# Designing an antibody against a DUF4298 protein

The target is a DUF4298 domain-containing protein from Tissierellia.

Target sequence: MSDARERMEKAKETYAEVVKDNEQLRTTVSFLREAAARLEPLAQYYFEEWLEDLTDLEETEYENEIMNEDAIYTEIADQYELMKQILLIAAKYINDERSY

Starting antibody Fv, numbered sequentially along each chain: VH: EVQLQESGPSLVKPSQTLSLTCSVTGDSLRYRFWSWIRKFPGNKLEYMGYIESSGSTNYHPSLKSRISITRDTSKNQYYLQLNSVTTEDTATYYCASGLSLVWGAGTTVTVSS VL: DIVLTQSPATLSVTPGDSVSLSCRASQSVLRFLHWYQQKSHESPRLLIKYASVSVSGIPSRFSGSGSGTDFTLSINSVETEDFGMYFCQQLLEPPFTFGGGTKLEIK

Co-folded model of the target and the binder:
Amino acid sequence: MSDARERMEKAKETYAEVVKDNEQLRTTVSFLREAAARLEPLAQYYFEEWLEDLTDLEETEYENEIMNEDAIYTEIADQYELMKQILLIAAKYINDERSY
Amino acid sequence: EVQLQESGPSLVKPSQTLSLTCSVTGDSLRYRFWSWIRKFPGNKLEYMGYIESSGSTNYHPSLKSRISITRDTSKNQYYLQLNSVTTEDTATYYCASGLSLVWGAGTTVTVSS
Amino acid sequence: DIVLTQSPATLSVTPGDSVSLSCRASQSVLRFLHWYQQKSHESPRLLIKYASVSVSGIPSRFSGSGSGTDFTLSINSVETEDFGMYFCQQLLEPPFTFGGGTKLEIK
């Protein structure tokens, strides 16, 4: 077996993995867009309506997990932080933090 | 209608612990953040920290080693302890509901020998 | 820590003037910004929450705008009871810092 054949067979295995990675990256781009779109109406509800609804409901028997003030607030803040991390990863890639 | 009232000493000696109480009426401590904020001479405001509905706390990094915020939900009260005070801790102390939406009347604390 | 820079430091006006007060954040705070008024010997009074949301009991001459890093409090036709200190506060990232304030005073 020649060294060239062995090297190309190993590269072919890595190539197959990279093809799969790029398919996942396409799915990820769509997911990021969809996740941001889903959060937007929840954030608007939190800014505009949530406190008034809490005030109306806290004297009743009704309870749910978003009556705590930190529930929706935390998700808005966490998604923003995650989007910053994603941006940093992509920016490093584009700014030639690669060996090639 | 939510109302908050601070109580505690107006004079504290250096190196002692400052202890303040916030009494809350018109709302339960269960559902919101509850904060302590202070205003220094010269109109500078500092957010000291808060206690969450879960009982977890978050403190300003510069105070973290000497601040404690606790609560007693049965009394509908929450508390500030600030250890090892200096004259630089002289301020008006406010309690505040939620993410600082409603404030108490404030209590002025002087740290002096 | 997120730094909030308020300008101008002092604003001298005649009652009836319309004014704008600026608050700039060192990084984005989304819409997590509140505006307060504090008169002498009083506690701070919430004027505008979440950059632009009205607060019950606050006169309609107060309005807020902006998002991200640049925020404005507008007072349409200043009245004599409006003179005092105005503060902004960010609430996205602890510690929830305040601006240095703008003093609104009679000319």
């Amino acid at each position: 077996m020649s060294d060239a054949r062995e090297r190309m067979e190993k590269a072919k295995e890595t190539y197959a993995e990279v093809v799969k990675d790029n398919e996942q990256l396409r799915t990820t781009v769509s997911f990021l867009r969809e996740a941001a779109a889903r959060l937007e109406p929840l954030a608007q509800y939190y800014f505009e309506e949530w406190l008034e609804d809490l005030t109306d409901l806290e004297e009743t028997e009704y309870e749910n997990e978003i009556m705590n003030e930190d529930a929706i607030y935390t998700e808005i803040a966490d998604q923003y932080e995650l989007m910053k991390q994603i941006l940093l990863i992509a920016a490093k890639y584009i700014n030639d933090e690669r060996s090639y | 209608e939510v109302q908050l009232q601070e109580s505690g000493p107006s004079l504290v000696k250096p190196s002692q612990t400052l202890s303040l109480t916030c009494s809350v009426t018109g709302d339960s401590l269960r559902y919101r953040f509850w904060s302590w904020i202070r205003k220094f001479p010269g109109n500078k405001l500092e957010y000291m920290g808060y206690i969450e509905s879960s009982g977890s706390t978050n403190y300003h990094p510069s105070l973290k080693s000497r601040i404690s915020i606790t609560r007693d939900t049965s009394k509908n009260q929450y508390y500030l302890q600030l250890n090892s005070v200096t004259t630089e801790d002289t301020a008006t102390y406010y309690c505040a509901s939620g993410l600082s939406l409603v404030w108490g009347a404030g209590t002025t604390v002087t740290v002096s020998s | 820590d997120i730094v909030l820079t308020q300008s101008p430091a002092t604003l001298s006006v005649t009652p009836g003037d319309s004014v704008s007060l600026s608050c700039r954040a060192s990084q984005s705070v989304l819409r997590f910004l509140h505006w307060y008024q504090q008169k002498s010997h009083e506690s701070p009074r919430l004027l505008i929450k979440y950059a632009s949301v009205s607060v019950s009991g606050i006169p309609s001459r107060f309005s807020g705008s902006g998002s991200g890093t640049d925020f404005t409090l507008s007072i349409n036709s200043v009245e004599t009871e409006d003179f005092g200190m105005y503060f902004c506060q960010q609430l996205l990232e602890p510690p929830f810092t305040f601006g240095g304030g703008t003093k609104l005073e009679i000319k």

All structures and binding effects described here are predicted by computation, and none has been measured in a laboratory.

## The light-chain CDR-L1 and CDR-L2 loops

Step 1. What happens when the light chain takes R31V and V53M?

Result: Predicted binding is far weaker than for the starting design, which remains the current lead. Light-chain R31 hydrogen-bonds to target Q44, forms a salt bridge with E48 and lies against target F47, as does light-chain V53. The variant has no reliable pose. Valine cannot supply arginine's polar contacts, a likely cost, though the methionine may also contribute.

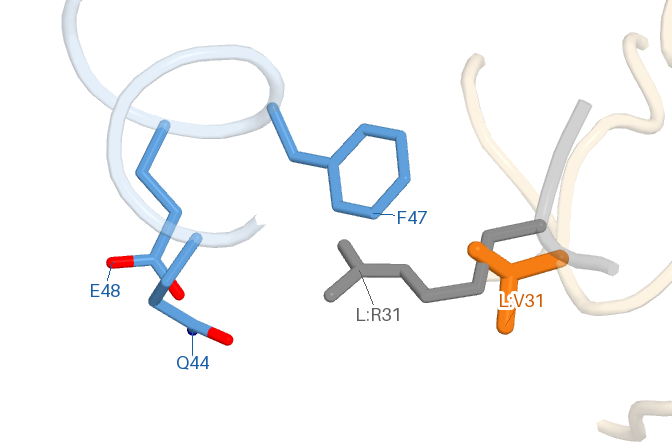
Light-chain R31V beside target Q44, F47 and E48, with the old side chain gray, the new one orange and target residues blue. Dashes in these pictures mark polar contacts in a single prediction; some don't hold up in repeat predictions, and the text doesn't count them.

Step 2. How do heavy-chain G26N, in CDR-H1, and light-chain S52T, in CDR-L2, fare?

Result: The pair ranks higher and becomes the current lead. Neither position touches the target consistently, before or after, and heavy-chain Y31 loses its hydrogen bond to target E63. The contacts do not explain the gain.

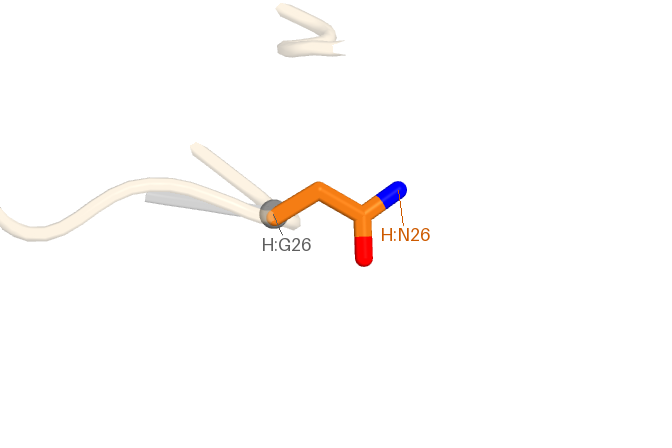
Heavy-chain G26N, with no target residue near enough to draw.

## The heavy-chain loops and the target's acidic stretch

Step 3. What do heavy-chain R30H and Y31R do in CDR-H1?

Result: The variant scores far below the current lead and cannot be placed with confidence. Heavy-chain R30 only grazes target E63 and N68, but Y31 rests against target L54, E58 and M67 and makes a backbone-to-backbone hydrogen bond with E69. Although arginine might suit the nearby acids, it may replace that broad aromatic surface poorly.

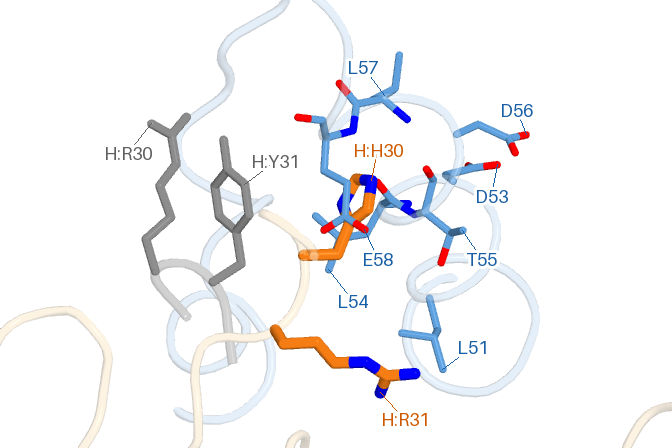
Heavy-chain Y31R and R30H laid onto the earlier pose, near target L51, L54 and E58.

Step 4. What follows from heavy-chain E52S in CDR-H2 and L101I in CDR-H3?

Result: The combination is computed to be unfavorable. Heavy-chain E52 sits near target D70, a like charge, so removing it could ease repulsion. However, the antibody adopts a different pose, with S52 hydrogen-bonding to target D78. Heavy-chain L101 brushed target L51, while I101 has no stable contact.

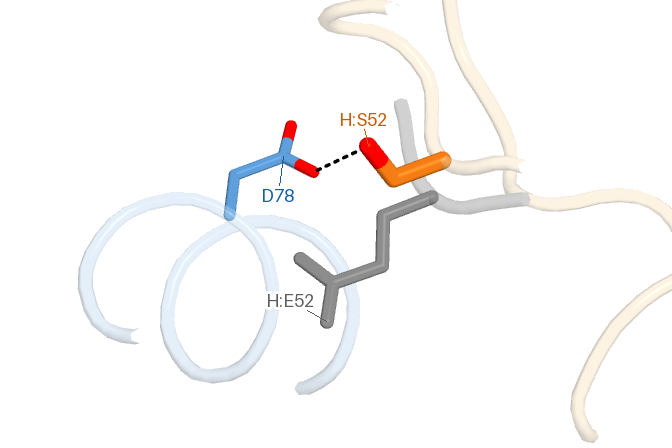
Heavy-chain E52S near target D78, with the old binder laid onto the new pose.

## CDR-H2 together with CDR-L1

Step 5. How does heavy-chain S54P combine with light-chain L30I?

Result: This design ranks much lower, without a dependable pose. In the current lead, heavy-chain S54 skims target D70 and light-chain L30 leans on target Y80. Isoleucine preserves the hydrophobic character, whereas proline restricts the backbone and could distort CDR-H2.

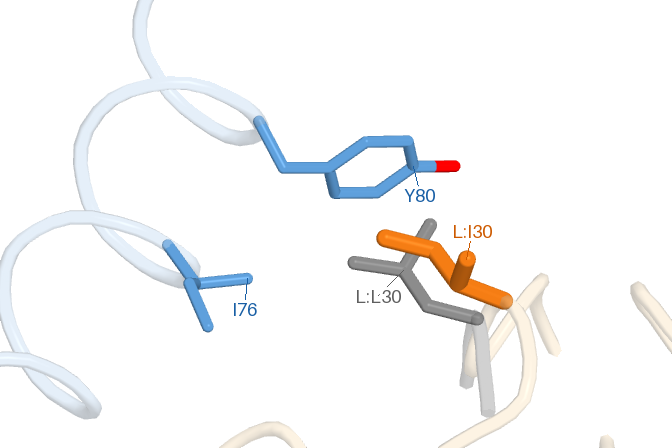
Light-chain L30I laid onto the earlier pose, beside target I76 and Y80.

Step 6. What about heavy-chain S54R with light-chain F32L?

Result: Predicted binding is much weaker, and the pose is uncertain. Light-chain F32 nestles among target F47, Y73 and I76, a hydrophobic patch that the smaller leucine probably fills less well. Any attraction between heavy-chain R54 and target D70 fails to rescue the pair.

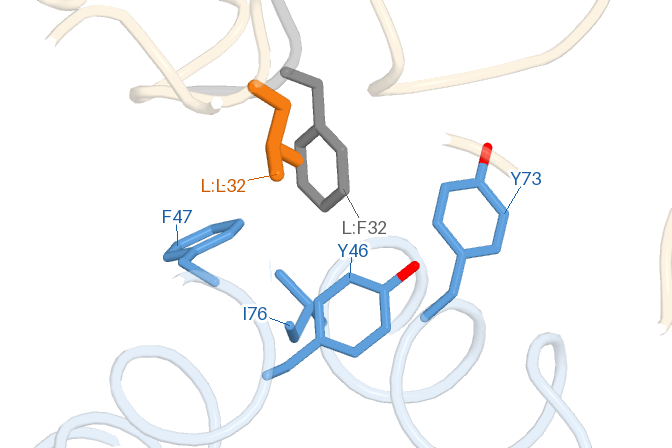
Light-chain F32L laid onto the earlier pose, among target Y46, F47, Y73 and I76.

Step 7. Where do heavy-chain S53V and light-chain L30R leave the design?

Result: It scores below the current lead. Heavy-chain S53 hydrogen-bonds to target D70, while valine, lacking a hydroxyl, loses contact. Light-chain R30 still meets target Y80. Nearby, light-chain V53 gains contact with target E48, but light-chain R31 loses its bond to target Q44, and light-chain L92 lets go of target Y73 and A77. Both chains thus give up polar contacts, plausibly explaining the drop.

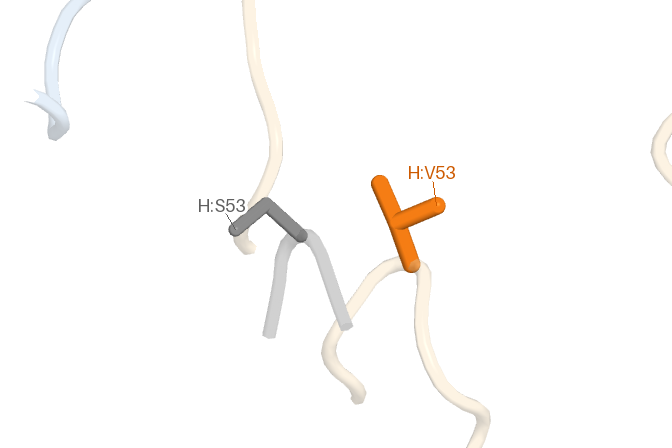
Heavy-chain S53V, with the old binder laid onto the new pose and no target residue in drawing range.

## CDR-L3 and the heavy-chain loops

Step 8. What is the effect of heavy-chain S54D with light-chain L91S?

Result: Predicted binding is stronger, and both mutations enter the current lead. Heavy-chain D54 gives up serine's faint contact with target D70. Light-chain position 91 trades a backbone hydrogen bond to target Y73 for a glancing touch, and light-chain Y50 loses its bond to target Y46. Meanwhile, heavy-chain R32 settles against target E69 and forms a salt bridge with it, so the benefit may be indirect.

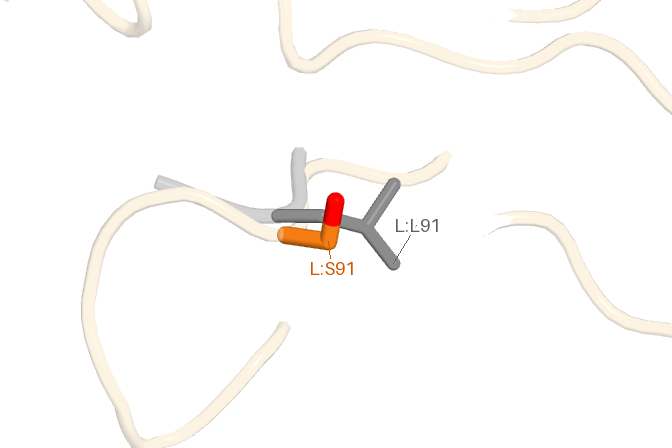
Light-chain L91S, with no target residue close enough to show.

Step 9. How does heavy-chain E52S fare alongside light-chain S91V?

Result: The pair ranks lower. Heavy-chain S52 removes a negative charge near target D70, but heavy-chain D54 now approaches that acid. Light-chain V91 grazes target Y73 just as serine did. These small shifts offer no clear explanation.

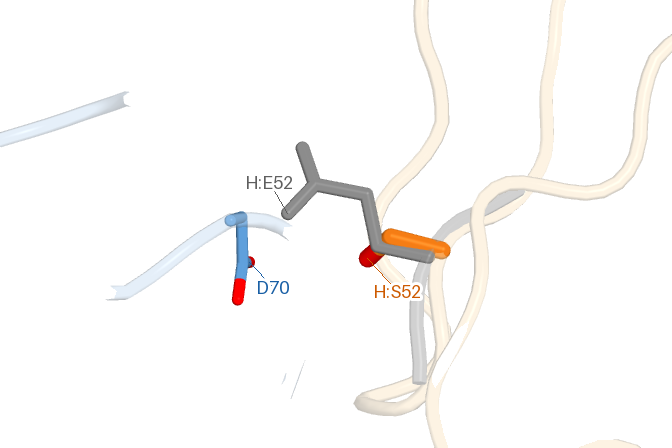
Heavy-chain E52S beside target D70.

Step 10. What comes of heavy-chain R30K with light-chain S91L?

Result: These mutations are computed to be unfavorable. Heavy-chain K30 keeps arginine's salt bridge with target E63, and light-chain L91 regains the backbone bond to target Y73. However, heavy-chain R32 switches its salt bridge from target E69 to E58, and heavy-chain L99 loses its backbone bond to E69 and its packing against Y73. The looser hold on E69 may outweigh the restored bond.

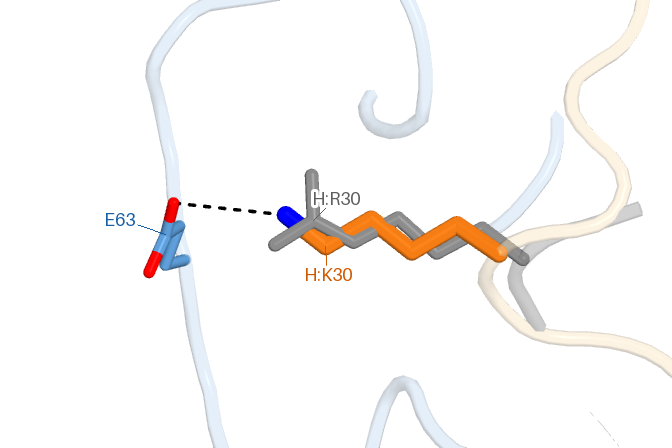
Heavy-chain R30K beside target E63.

Step 11. What if heavy-chain S53V is paired with light-chain S91K?

Result: The design scores well below the current lead, and no trustworthy pose emerges. Heavy-chain S53 hydrogen-bonds to target N68 in this lead, so valine again removes a useful hydroxyl. Light-chain K91 introduces a long, charged side chain where serine just touched target Y73. Either could be responsible.

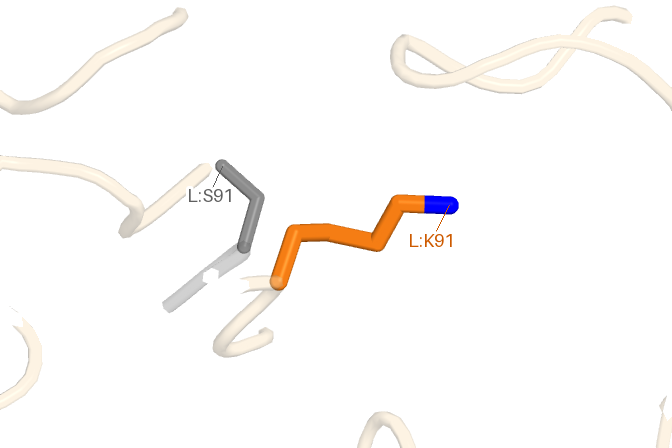
Light-chain S91K, with no target residue within drawing distance.

Step 12. How do heavy-chain W34Q and E52S work together?

Result: The variant ranks higher and takes over as the current lead. Heavy-chain position 34, in CDR-H1, makes no lasting target contact as either residue. Heavy-chain S52 lightly touches target D70 without glutamate's repulsion, and heavy-chain S53 moves its hydrogen bond from target N68 to D70, although heavy-chain D54 also approaches D70. Because E52S scored lower with other partners in steps 4 and 9, charge relief alone seems an incomplete explanation. Q34 may help indirectly.

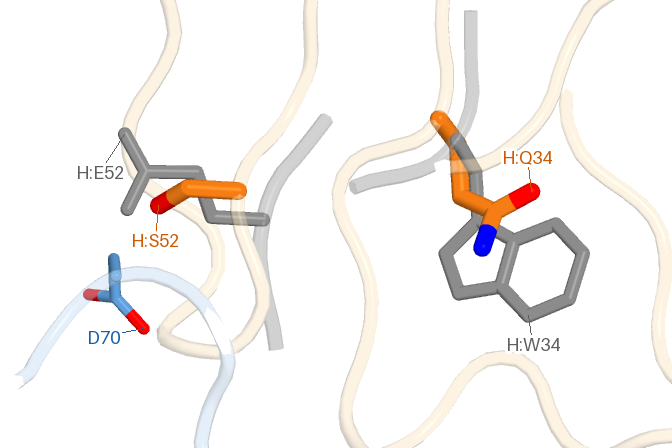
Heavy-chain E52S and W34Q, shown with target D70.

## Hydrophobic contacts along the target's helices

Step 13. What do light-chain L30P and S91L bring?

Result: Predicted binding is far weaker. Light-chain P30 still contacts target Y80, and the light chain gains hydrogen bonds from L91 to target Y73, S28 to Y80 and Y50 to Y46. Yet heavy-chain R32 leaves target W50 and E69 for L54. As in step 10, leucine at light-chain 91 accompanies loss of the E69 salt bridge, though proline may add strain of its own.

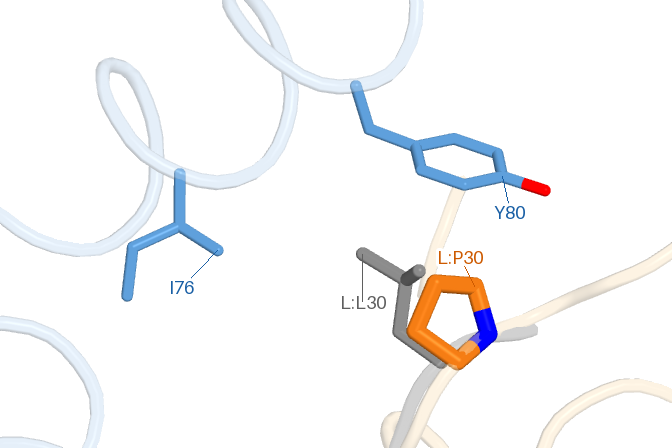
Light-chain L30P beside target I76 and Y80.

Step 14. How does heavy-chain D27F, in CDR-H1, perform with light-chain L30I?

Result: It ranks about level with the current lead, which is retained. Heavy-chain F27 replaces a like-charge approach to target E58 with packing against L54 and E58. Light-chain I30 stays on target Y80, light-chain F32 gains target Y46, and light-chain L92 loses Y80. These effects may cancel. Isoleucine is tolerated here, which casts suspicion on the proline in step 5.

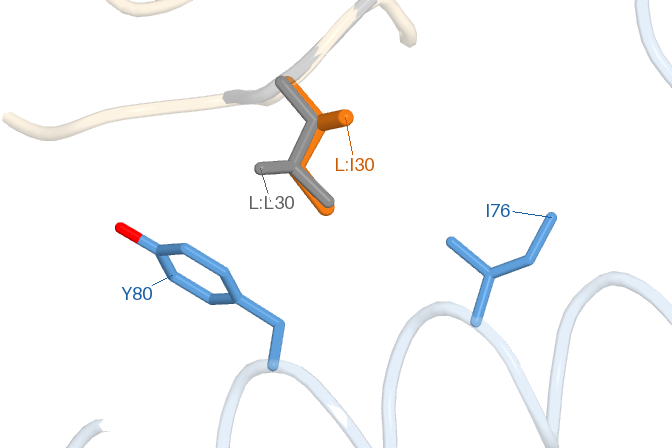
Light-chain L30I next to target I76 and Y80.

Step 15. What happens with heavy-chain D54V and L99I?

Result: The pair is computed to be strongly unfavorable, and the pose changes. Heavy-chain V54 sheds the repulsion with target D70 and merely brushes D78. Heavy-chain L99 packed against target E69 and Y73, with a backbone bond to E69; I99 keeps Y73 but transfers the other contacts to D70. Isoleucine's branching near the backbone may disturb this fit, though valine could share the blame.

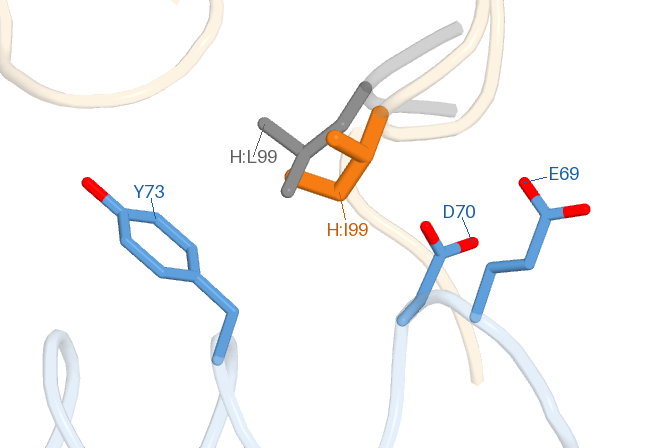
Heavy-chain L99I near target E69, D70 and Y73, with the old binder laid onto the new pose.

## What this target wants from a binder

The best design comes from step 12. It ranks far above the start, with a confidently predicted interface, and carries heavy-chain G26N, W34Q, E52S and S54D plus light-chain S52T and L91S.

Final sequences: VH: EVQLQESGPSLVKPSQTLSLTCSVTNDSLRYRFQSWIRKFPGNKLEYMGYISSDGSTNYHPSLKSRISITRDTSKNQYYLQLNSVTTEDTATYYCASGLSLVWGAGTTVTVSS VL: DIVLTQSPATLSVTPGDSVSLSCRASQSVLRFLHWYQQKSHESPRLLIKYATVSVSGIPSRFSGSGSGTDFTLSINSVETEDFGMYFCQQSLEPPFTFGGGTKLEIK

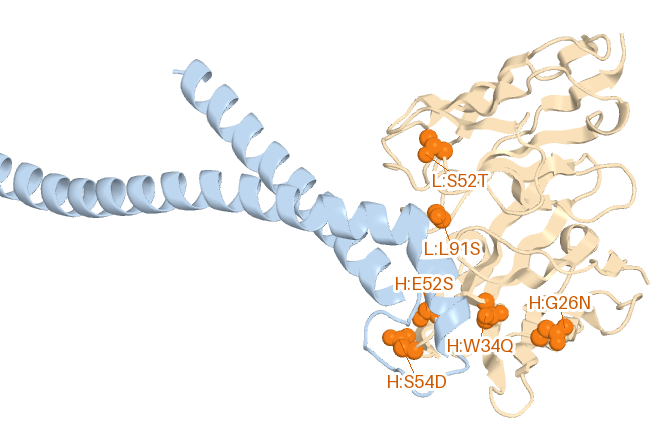
The final complex, with the target pale blue, the binder pale orange and side chains that differ from the start as orange spheres.

Since the mutations came in pairs, individual preferences are inferences. On the target's helices, the predictions favor aromatic and hydrophobic partners: light-chain F32 against F47, Y73 and I76, light-chain Y50 against Y46 and F47, and light-chain L30 and L92 around Y80. Complementary charges border this patch, with light-chain R31 meeting target E48 and light-chain E93 meeting target K84.

Around the acidic loop, the predictions favor a firm hold on target E69, through the heavy-chain R32 salt bridge and backbone bonds from heavy-chain Y31, F33 and L99. Heavy-chain R30 pairs with target E63, while small hydroxyl side chains at heavy-chain 52 and 53 suit target D70. Serine is the preferred residue tried at light-chain 91, and aspartate at heavy-chain 54 despite its nearby like charge.

The predictions argue against shrinking the aromatic light-chain F32, replacing heavy-chain Y31 or light-chain R31, putting valine at heavy-chain 53, and introducing proline at heavy-chain 54 or light-chain 30. Extra hydrogen bonds elsewhere do not appear to compensate for losing the hold on target E69.